Q: The target is the nuclear pore complex protein Nup85, from Pentapetalae: MYRLLGVYHWKHGRKGLGVFWLQQARDEFLLNKIARHLFDSVGKSISSESFKQWEGLIELLGSESKPAGSLEFLHKYRDFKKSLQQACDKKTLDAARHAADSLMSLMKNPSTPQRFWLPLLYDSLTLLSWPGRPLLNVSQTNLLLNKLQELSMASVRPGFVATDLPAEALNSVRLALATNLGRAILEEQ

The starting design is a 65-residue minibinder: MSREYTEEQRRALRALKDFVISAASGNPEEVRRFFASVDPRSLEGRVLRKLARNNPVLREFVEEV

The predicted pose of the binder on its target:
Amino acid sequence: MYRLLGVYHWKHGRKGLGVFWLQQARDEFLLNKIARHLFDSVGKSISSESFKQWEGLIELLGSESKPAGSLEFLHKYRDFKKSLQQACDKKTLDAARHAADSLMSLMKNPSTPQRFWLPLLYDSLTLLSWPGRPLLNVSQTNLLLNKLQELSMASVRPGFVATDLPAEALNSVRLALATNLGRAILEEQ
Amino acid sequence: MSREYTEEQRRALRALKDFVISAASGNPEEVRRFFASVDPRSLEGRVLRKLARNNPVLREFVEEV
């Protein structure tokens, strides 16, 4: 019953209802196919109208439902974007720490697609330049720098999908991480 | 609230930024030249050694010769 409702709504353009009923049916196969489709759509253009269209779908999944494993990244990504917006709006240390914890959870998760590493870090420039004490310690900042180096090595591979970010995005993030690392090292002394 | 840094600390921050950019090139010779150009007893030298010790690829540049 639930799977048929999911397929019906999905085919008729009601993507959010489709995903909702497929989650109730626990149809991991179809949810994996949908998650792959969403990843491909977002991965082509992170700042595009395509991503804004899928952001609404991810919002409909809500925090009240346990997400299927294949959609876990997209749920965590939405939660990160919300926490980042709250940090920027409220400008409190608590909001900033919550956003930083969310970022680290995403970056440490083995399921986070590599093509999202740079967009996540680029979105986080505000956190990396947070006034006062650095939000990330030496270990956390070094982990992110290592992932950025892995990304740089992967980017020379044929078939690497470029993001819709400014050409200088990689260097901007690299410099922000280096600055945060230096601040974190100085705080430990 | 902005953190004010001493001139020594500013040098260390600049050195660390320069190092991260140099290491991103992937050229070991550039990395060796950078380490050789920095006084190991300075704050910037100590900061760079702390970073390099936590990176297996870079540890050979901070070991004593």

How does it sit on the target?

A: The predictions give it no reliable placement. Every structure and binding effect described here comes from computation rather than experiment.

Q: What is the predicted binding consequence of the binder changes Lys17Gln and Asn54Ser together?

A: Enhanced binding, and both are kept. The binder now has a defined position. Gln17, in its first helix, rests against the target's Leu175 and hydrogen-bonds to Thr179. Ser54, in its third helix, hydrogen-bonds to the target's Asn142, including through the backbone. Both suit these neutral polar partners, but neither change can be credited alone.

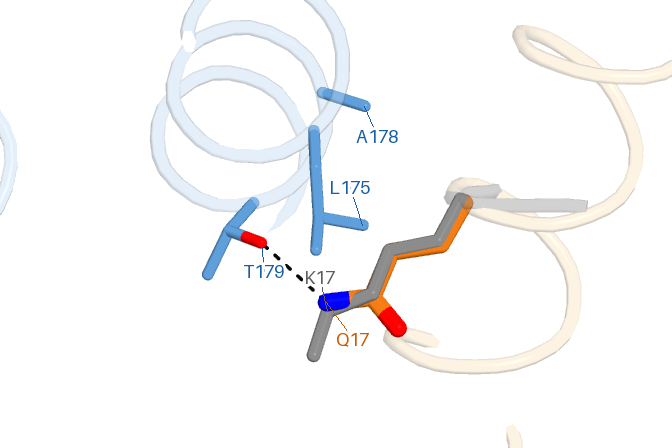
Lys17Gln beside Leu175, Ala178 and Thr179, with the old side chain gray, the new one orange and target residues blue. The close-ups each come from a single predicted structure, whose polar contacts are dashed; the discussion ignores those that don't recur across predictions.

Q: Does Val47Leu represent a predicted improvement on that design?

A: No, a regression. Either side chain meets the target's Ile185 from the third helix, but the binder's Leu16 loses contact with the target's Ala178. The longer leucine may nudge the helices out of their fit, so Val47 stays.

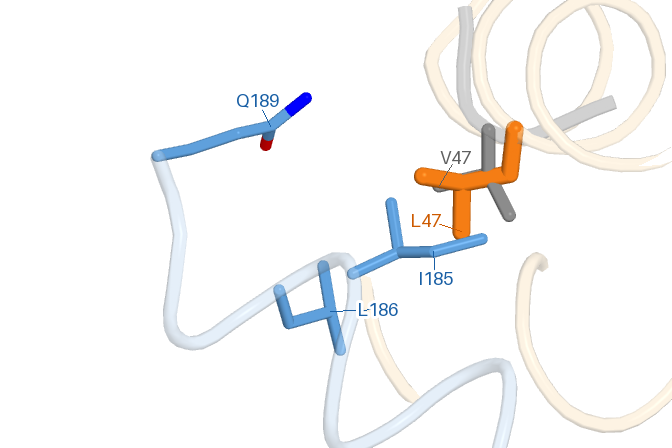
Val47Leu with the target's Ile185, Leu186 and Gln189.

Q: Does the variant with Ile21Glu and Ser54Gln enhance predicted binding?

A: No, it reduces it, and the placement becomes uncertain. In the best design so far, Ile21 of the first helix grazes the target's Arg174 and Leu175, while Ser54 bonds to Asn142. A charge beside leucine could be unfavorable, or glutamine too long for serine's role; the pair cannot be separated.

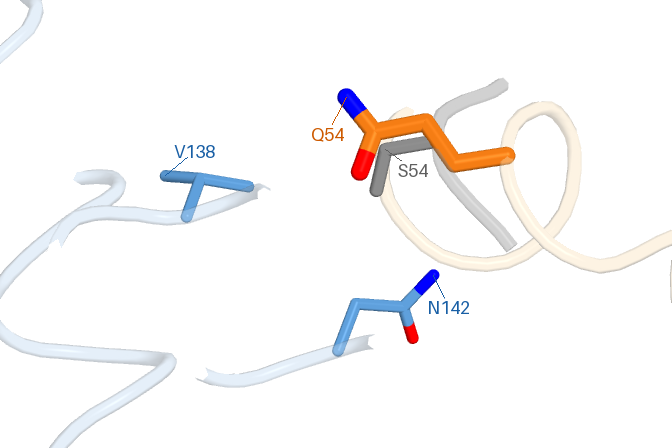
Ser54Gln with the target's Val138 and Asn142.

Q: Is Tyr5Phe expected to increase affinity?

A: No, a decrease is expected. Tyr5, in the loop before the first helix, lies against the target's Arg183 and Leu186 and hydrogen-bonds to Arg183. Phenylalanine keeps the packing but loses the bond, which suggests that the hydroxyl matters.

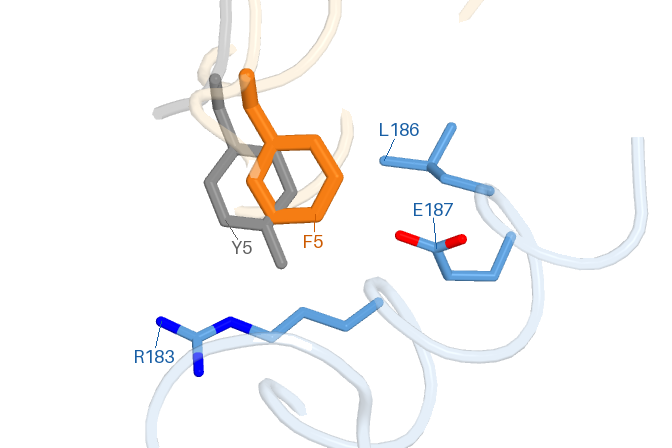
Tyr5Phe with the target's Arg183, Leu186 and Glu187.

Q: What does Leu13Ala do to predicted binding?

A: It reduces it sharply, leaving no dependable arrangement of the complex. Leu13, in the first helix, covers the target's Gly182, Arg183 and Leu186. Glycine has no side chain, so it leaves room for the binder to fill, and alanine is probably too short to do so.

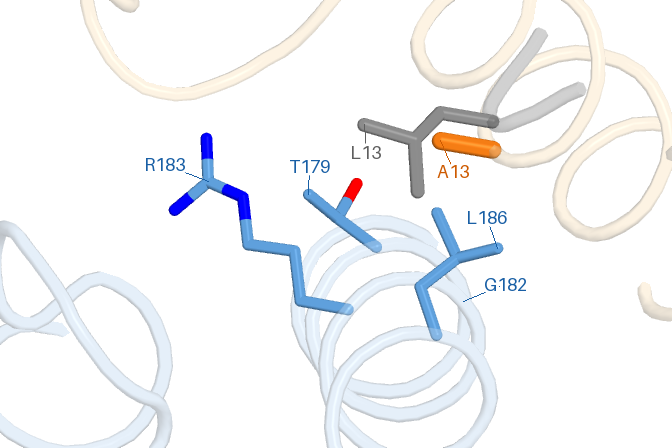
Leu13Ala with the target's Thr179, Gly182, Arg183 and Leu186.

Q: Is Tyr5Val an improvement in the predictions?

A: No, a large regression, and the binder's position is no longer clear. Valine has neither tyrosine's hydroxyl nor its ring. Given the milder loss with phenylalanine, the ring's reach across the target's Arg183 and Leu186 seems valuable in itself.

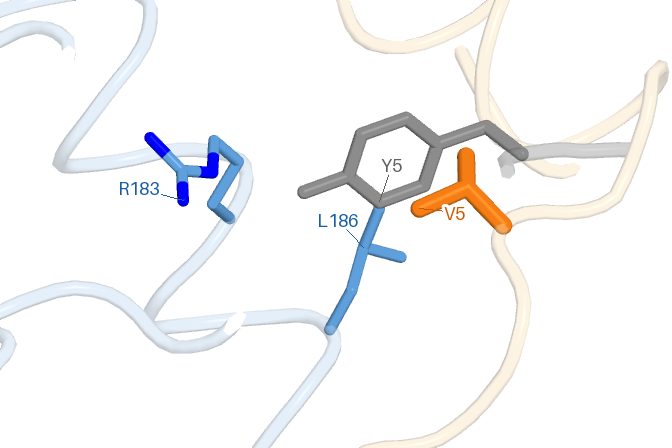
Tyr5Val with the target's Arg183 and Leu186.

Q: Do Gln9Tyr and Gln17Tyr together enhance modelled binding?

A: No, they reduce it greatly, with no trustworthy placement. Both lie in the first helix, where Gln9 contacts the target's Leu186 and Gln17 engages Leu175 and Thr179. Stiff rings may not fit where flexible glutamines do, though either change could be responsible.

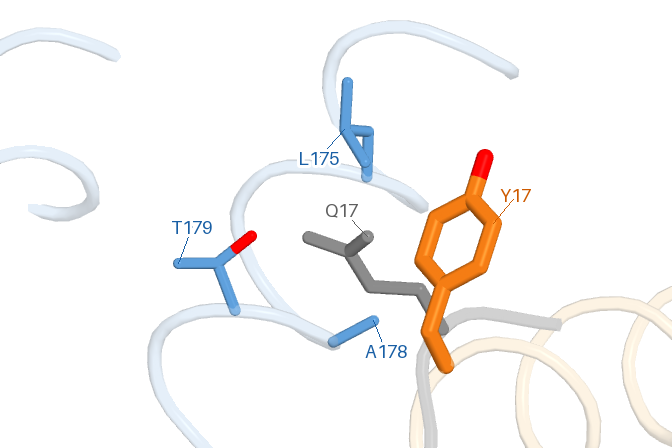
Gln17Tyr with the target's Leu175, Ala178 and Thr179.

Q: Is higher affinity expected from Thr6Ser?

A: No, it is expected to stay about the same. Neither residue makes lasting contact with the target from this loop position, so losing a methyl group plausibly matters little. The best design so far keeps Thr6.

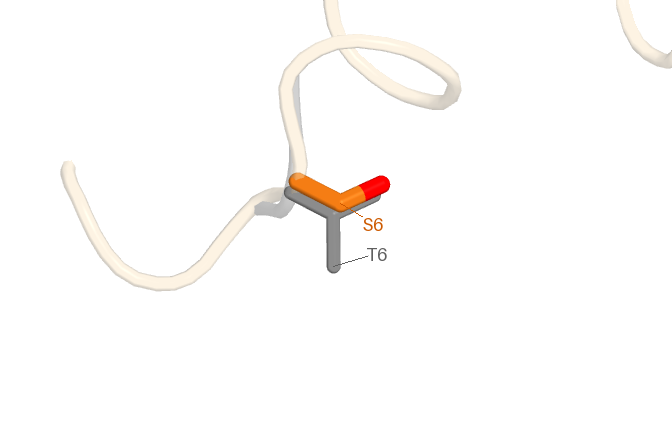
Thr6Ser, with no target residue near enough to be drawn.

Q: What is the computed consequence of Ile21Met?

A: Greatly enhanced binding, making this the best design so far. Isoleucine only brushes the target's Arg174 and Leu175, whereas methionine settles against both and reaches Asn171. Its longer, unbranched side chain probably spans the gap, laying nonpolar surface against the leucine and the arginine's carbon stem.

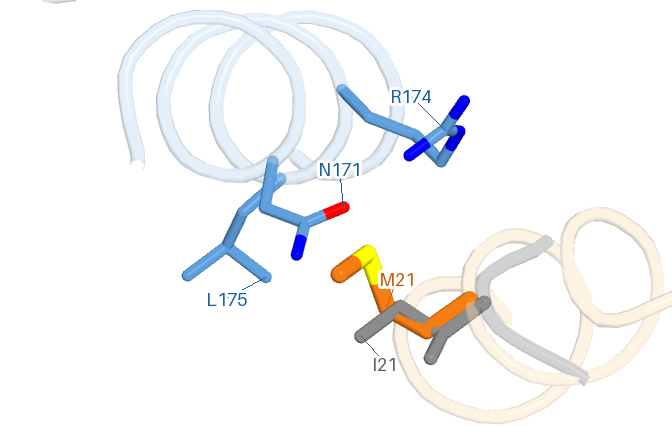
Ile21Met with the target's Asn171, Arg174 and Leu175.

Q: With Met21 in place, does Leu13Lys improve predicted binding?

A: No, it is a large regression, and the docking becomes doubtful. Lysine has the length that alanine lacks, but would bring a positive charge to leucine's site on the target's Gly182 and Leu186, next to the positive Arg183. The site appears to need nonpolar bulk.

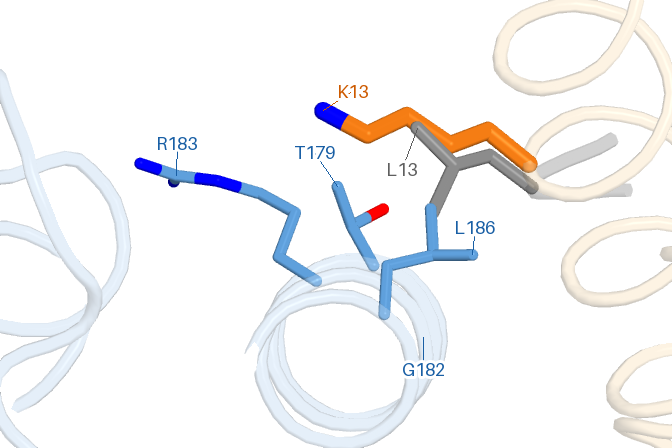
Leu13Lys laid onto the earlier design's pose, with the target's Thr179, Gly182, Arg183 and Leu186.

Q: Does combining Leu16Phe with Asn55Asp enhance predicted binding?

A: No, it reduces it severely, and no convincing placement emerges. Leu16, in the first helix, fits against the target's Ala178, Leu181 and Gly182. Asn55, in the loop after the third helix, hydrogen-bonds to the target's Asn142 and Asn146. Phenylalanine may crowd its site, and aspartate's side chain cannot donate hydrogen bonds as asparagine's does. Either could explain the loss.

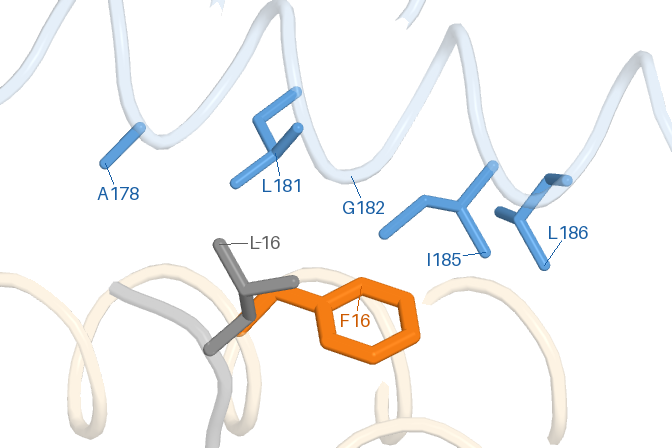
Leu16Phe with the target's Ala178, Leu181, Gly182, Ile185 and Leu186.

Q: Is Leu43Ile expected to raise affinity?

A: No, a large decrease is expected. Leu43, in the third helix, sits against the target's Leu186, while isoleucine only skims Leu186 and Gln189. The two are equal in size, so isoleucine's branching nearer the backbone probably spoils the fit.

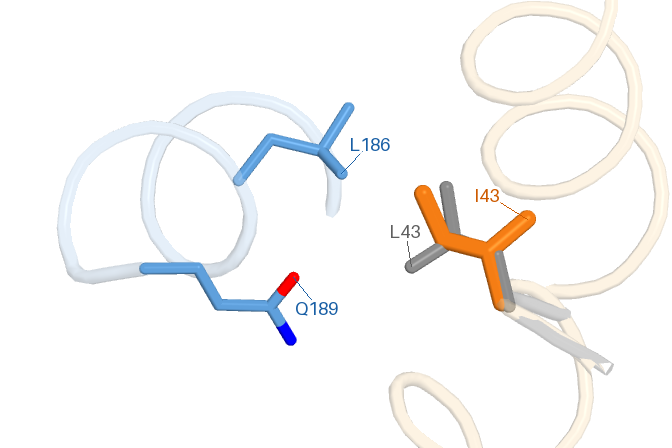
Leu43Ile with the target's Leu186 and Gln189.

Q: How does Leu16Val affect predicted binding?

A: It enhances it, and Val16 joins the best design so far. Valine retains the target's Ala178 and Gly182 but gives up Leu181, while the binder's Leu51 gains contact with Ile185. A smaller side chain may let the helices seat better, consistent with the loss in the variant containing Phe16.

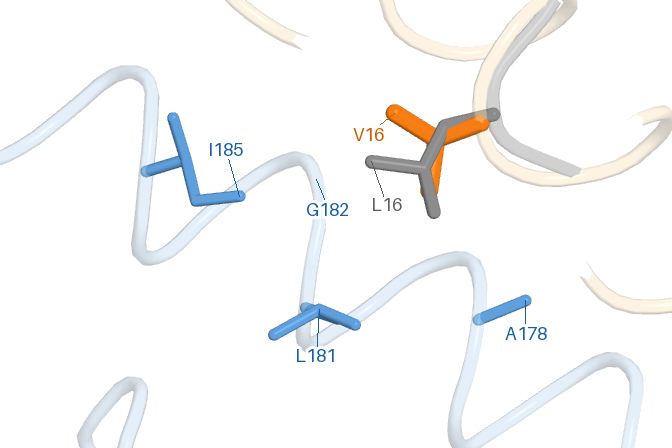
Leu16Val with the target's Ala178, Leu181, Gly182 and Ile185.

Q: Does Leu51Asp represent a computed improvement?

A: No, a large regression. Like leucine, aspartate meets the target's Leu181 and Ile185 from the third helix, and it adds a hydrogen bond to Asn142. Other contacts shift: the binder's Ala24 gains a backbone hydrogen bond to Gln149, for example, but its Tyr5, Leu43 and Lys50 lose packing against Arg183, Leu186 and Ile185, respectively. Burying a charge against nonpolar residues likely costs more than the new bonds repay.

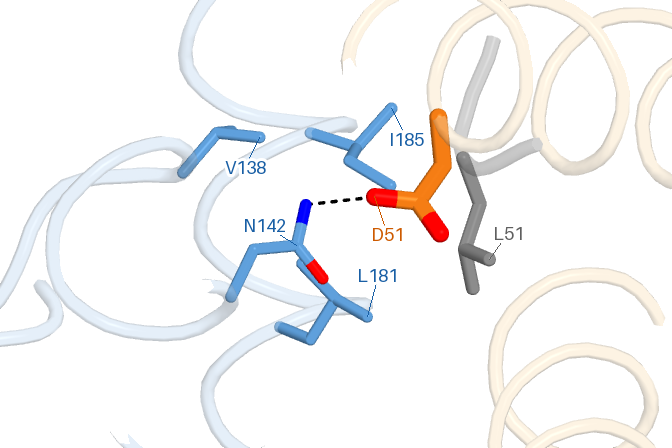
Leu51Asp with the target's Val138, Asn142, Leu181 and Ile185.

Q: Does the variant with Leu13Ile and Ser54Thr enhance predicted binding?

A: No, it is essentially unaltered, so neither change is kept. Ile13 holds leucine's contacts and adds the target's Thr179; Thr54 preserves the bonds to Asn142 and adds Val138. The binder's Val16 and Gln17 also gain contacts, while its Lys50 loses packing against Glu188. These similar side chains seem tolerated together, but extra contacts bring no clear benefit.

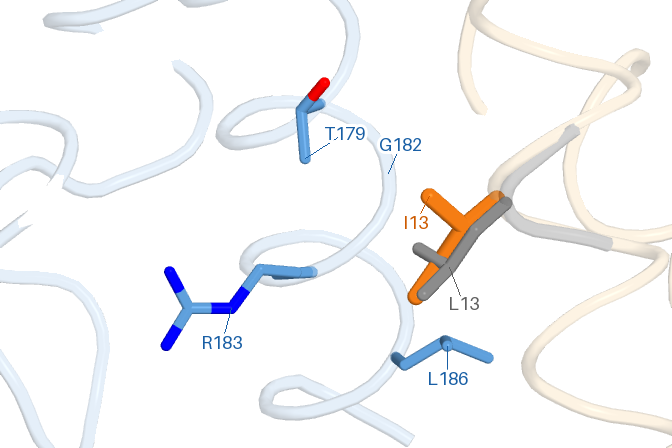
Leu13Ile with the target's Thr179, Gly182, Arg183 and Leu186.

Q: Which design is best overall?

A: The one carrying Lys17Gln, Asn54Ser, Ile21Met and Leu16Val. It has a confidently modelled interface and is predicted to bind far better than the start.

Its sequence is: MSREYTEEQRRALRAVQDFVMSAASGNPEEVRRFFASVDPRSLEGRVLRKLARSNPVLREFVEEV

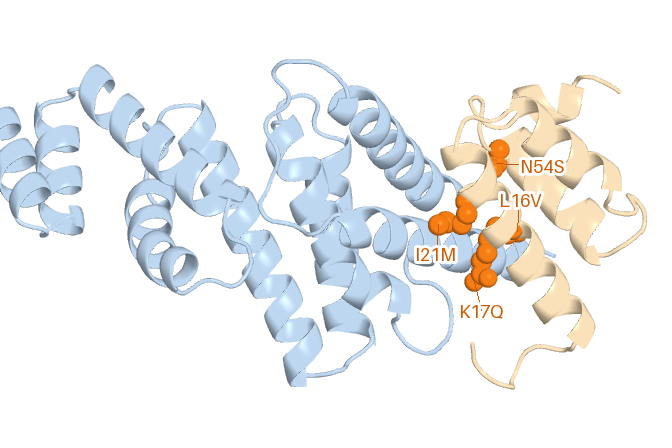
The final complex, with the target pale blue, the binder pale orange and side chains that differ from the start as orange spheres.

Q: What does this target want from a binder?

A: The predictions favor closely fitted nonpolar side chains along the target helix running from Asn171 to Glu188. On the binder's first helix, that means leucine or perhaps isoleucine at 13 over Gly182, a compact valine at 16, Val20 against Ala178, and a long methionine at 21 beside Arg174 and Leu175. On the third, Leu43, Val47 and Leu51 cover the target's Leu186, Ile185 and Leu181.

Around these, the favored design has polar links from binder to target: Tyr5 to Arg183, Gln17 to Thr179, Ser54 to Asn142, Asn55 to Asn142 and Asn146, and a salt bridge from Lys50 to Glu188.

The predictions disfavor charge at 13 or 51, alanine at 13, losing the hydroxyl or ring at 5, isoleucine at 43 and leucine at 47. Aromatic rings at 9, 16 and 17 also warrant caution, though that evidence comes only from paired changes.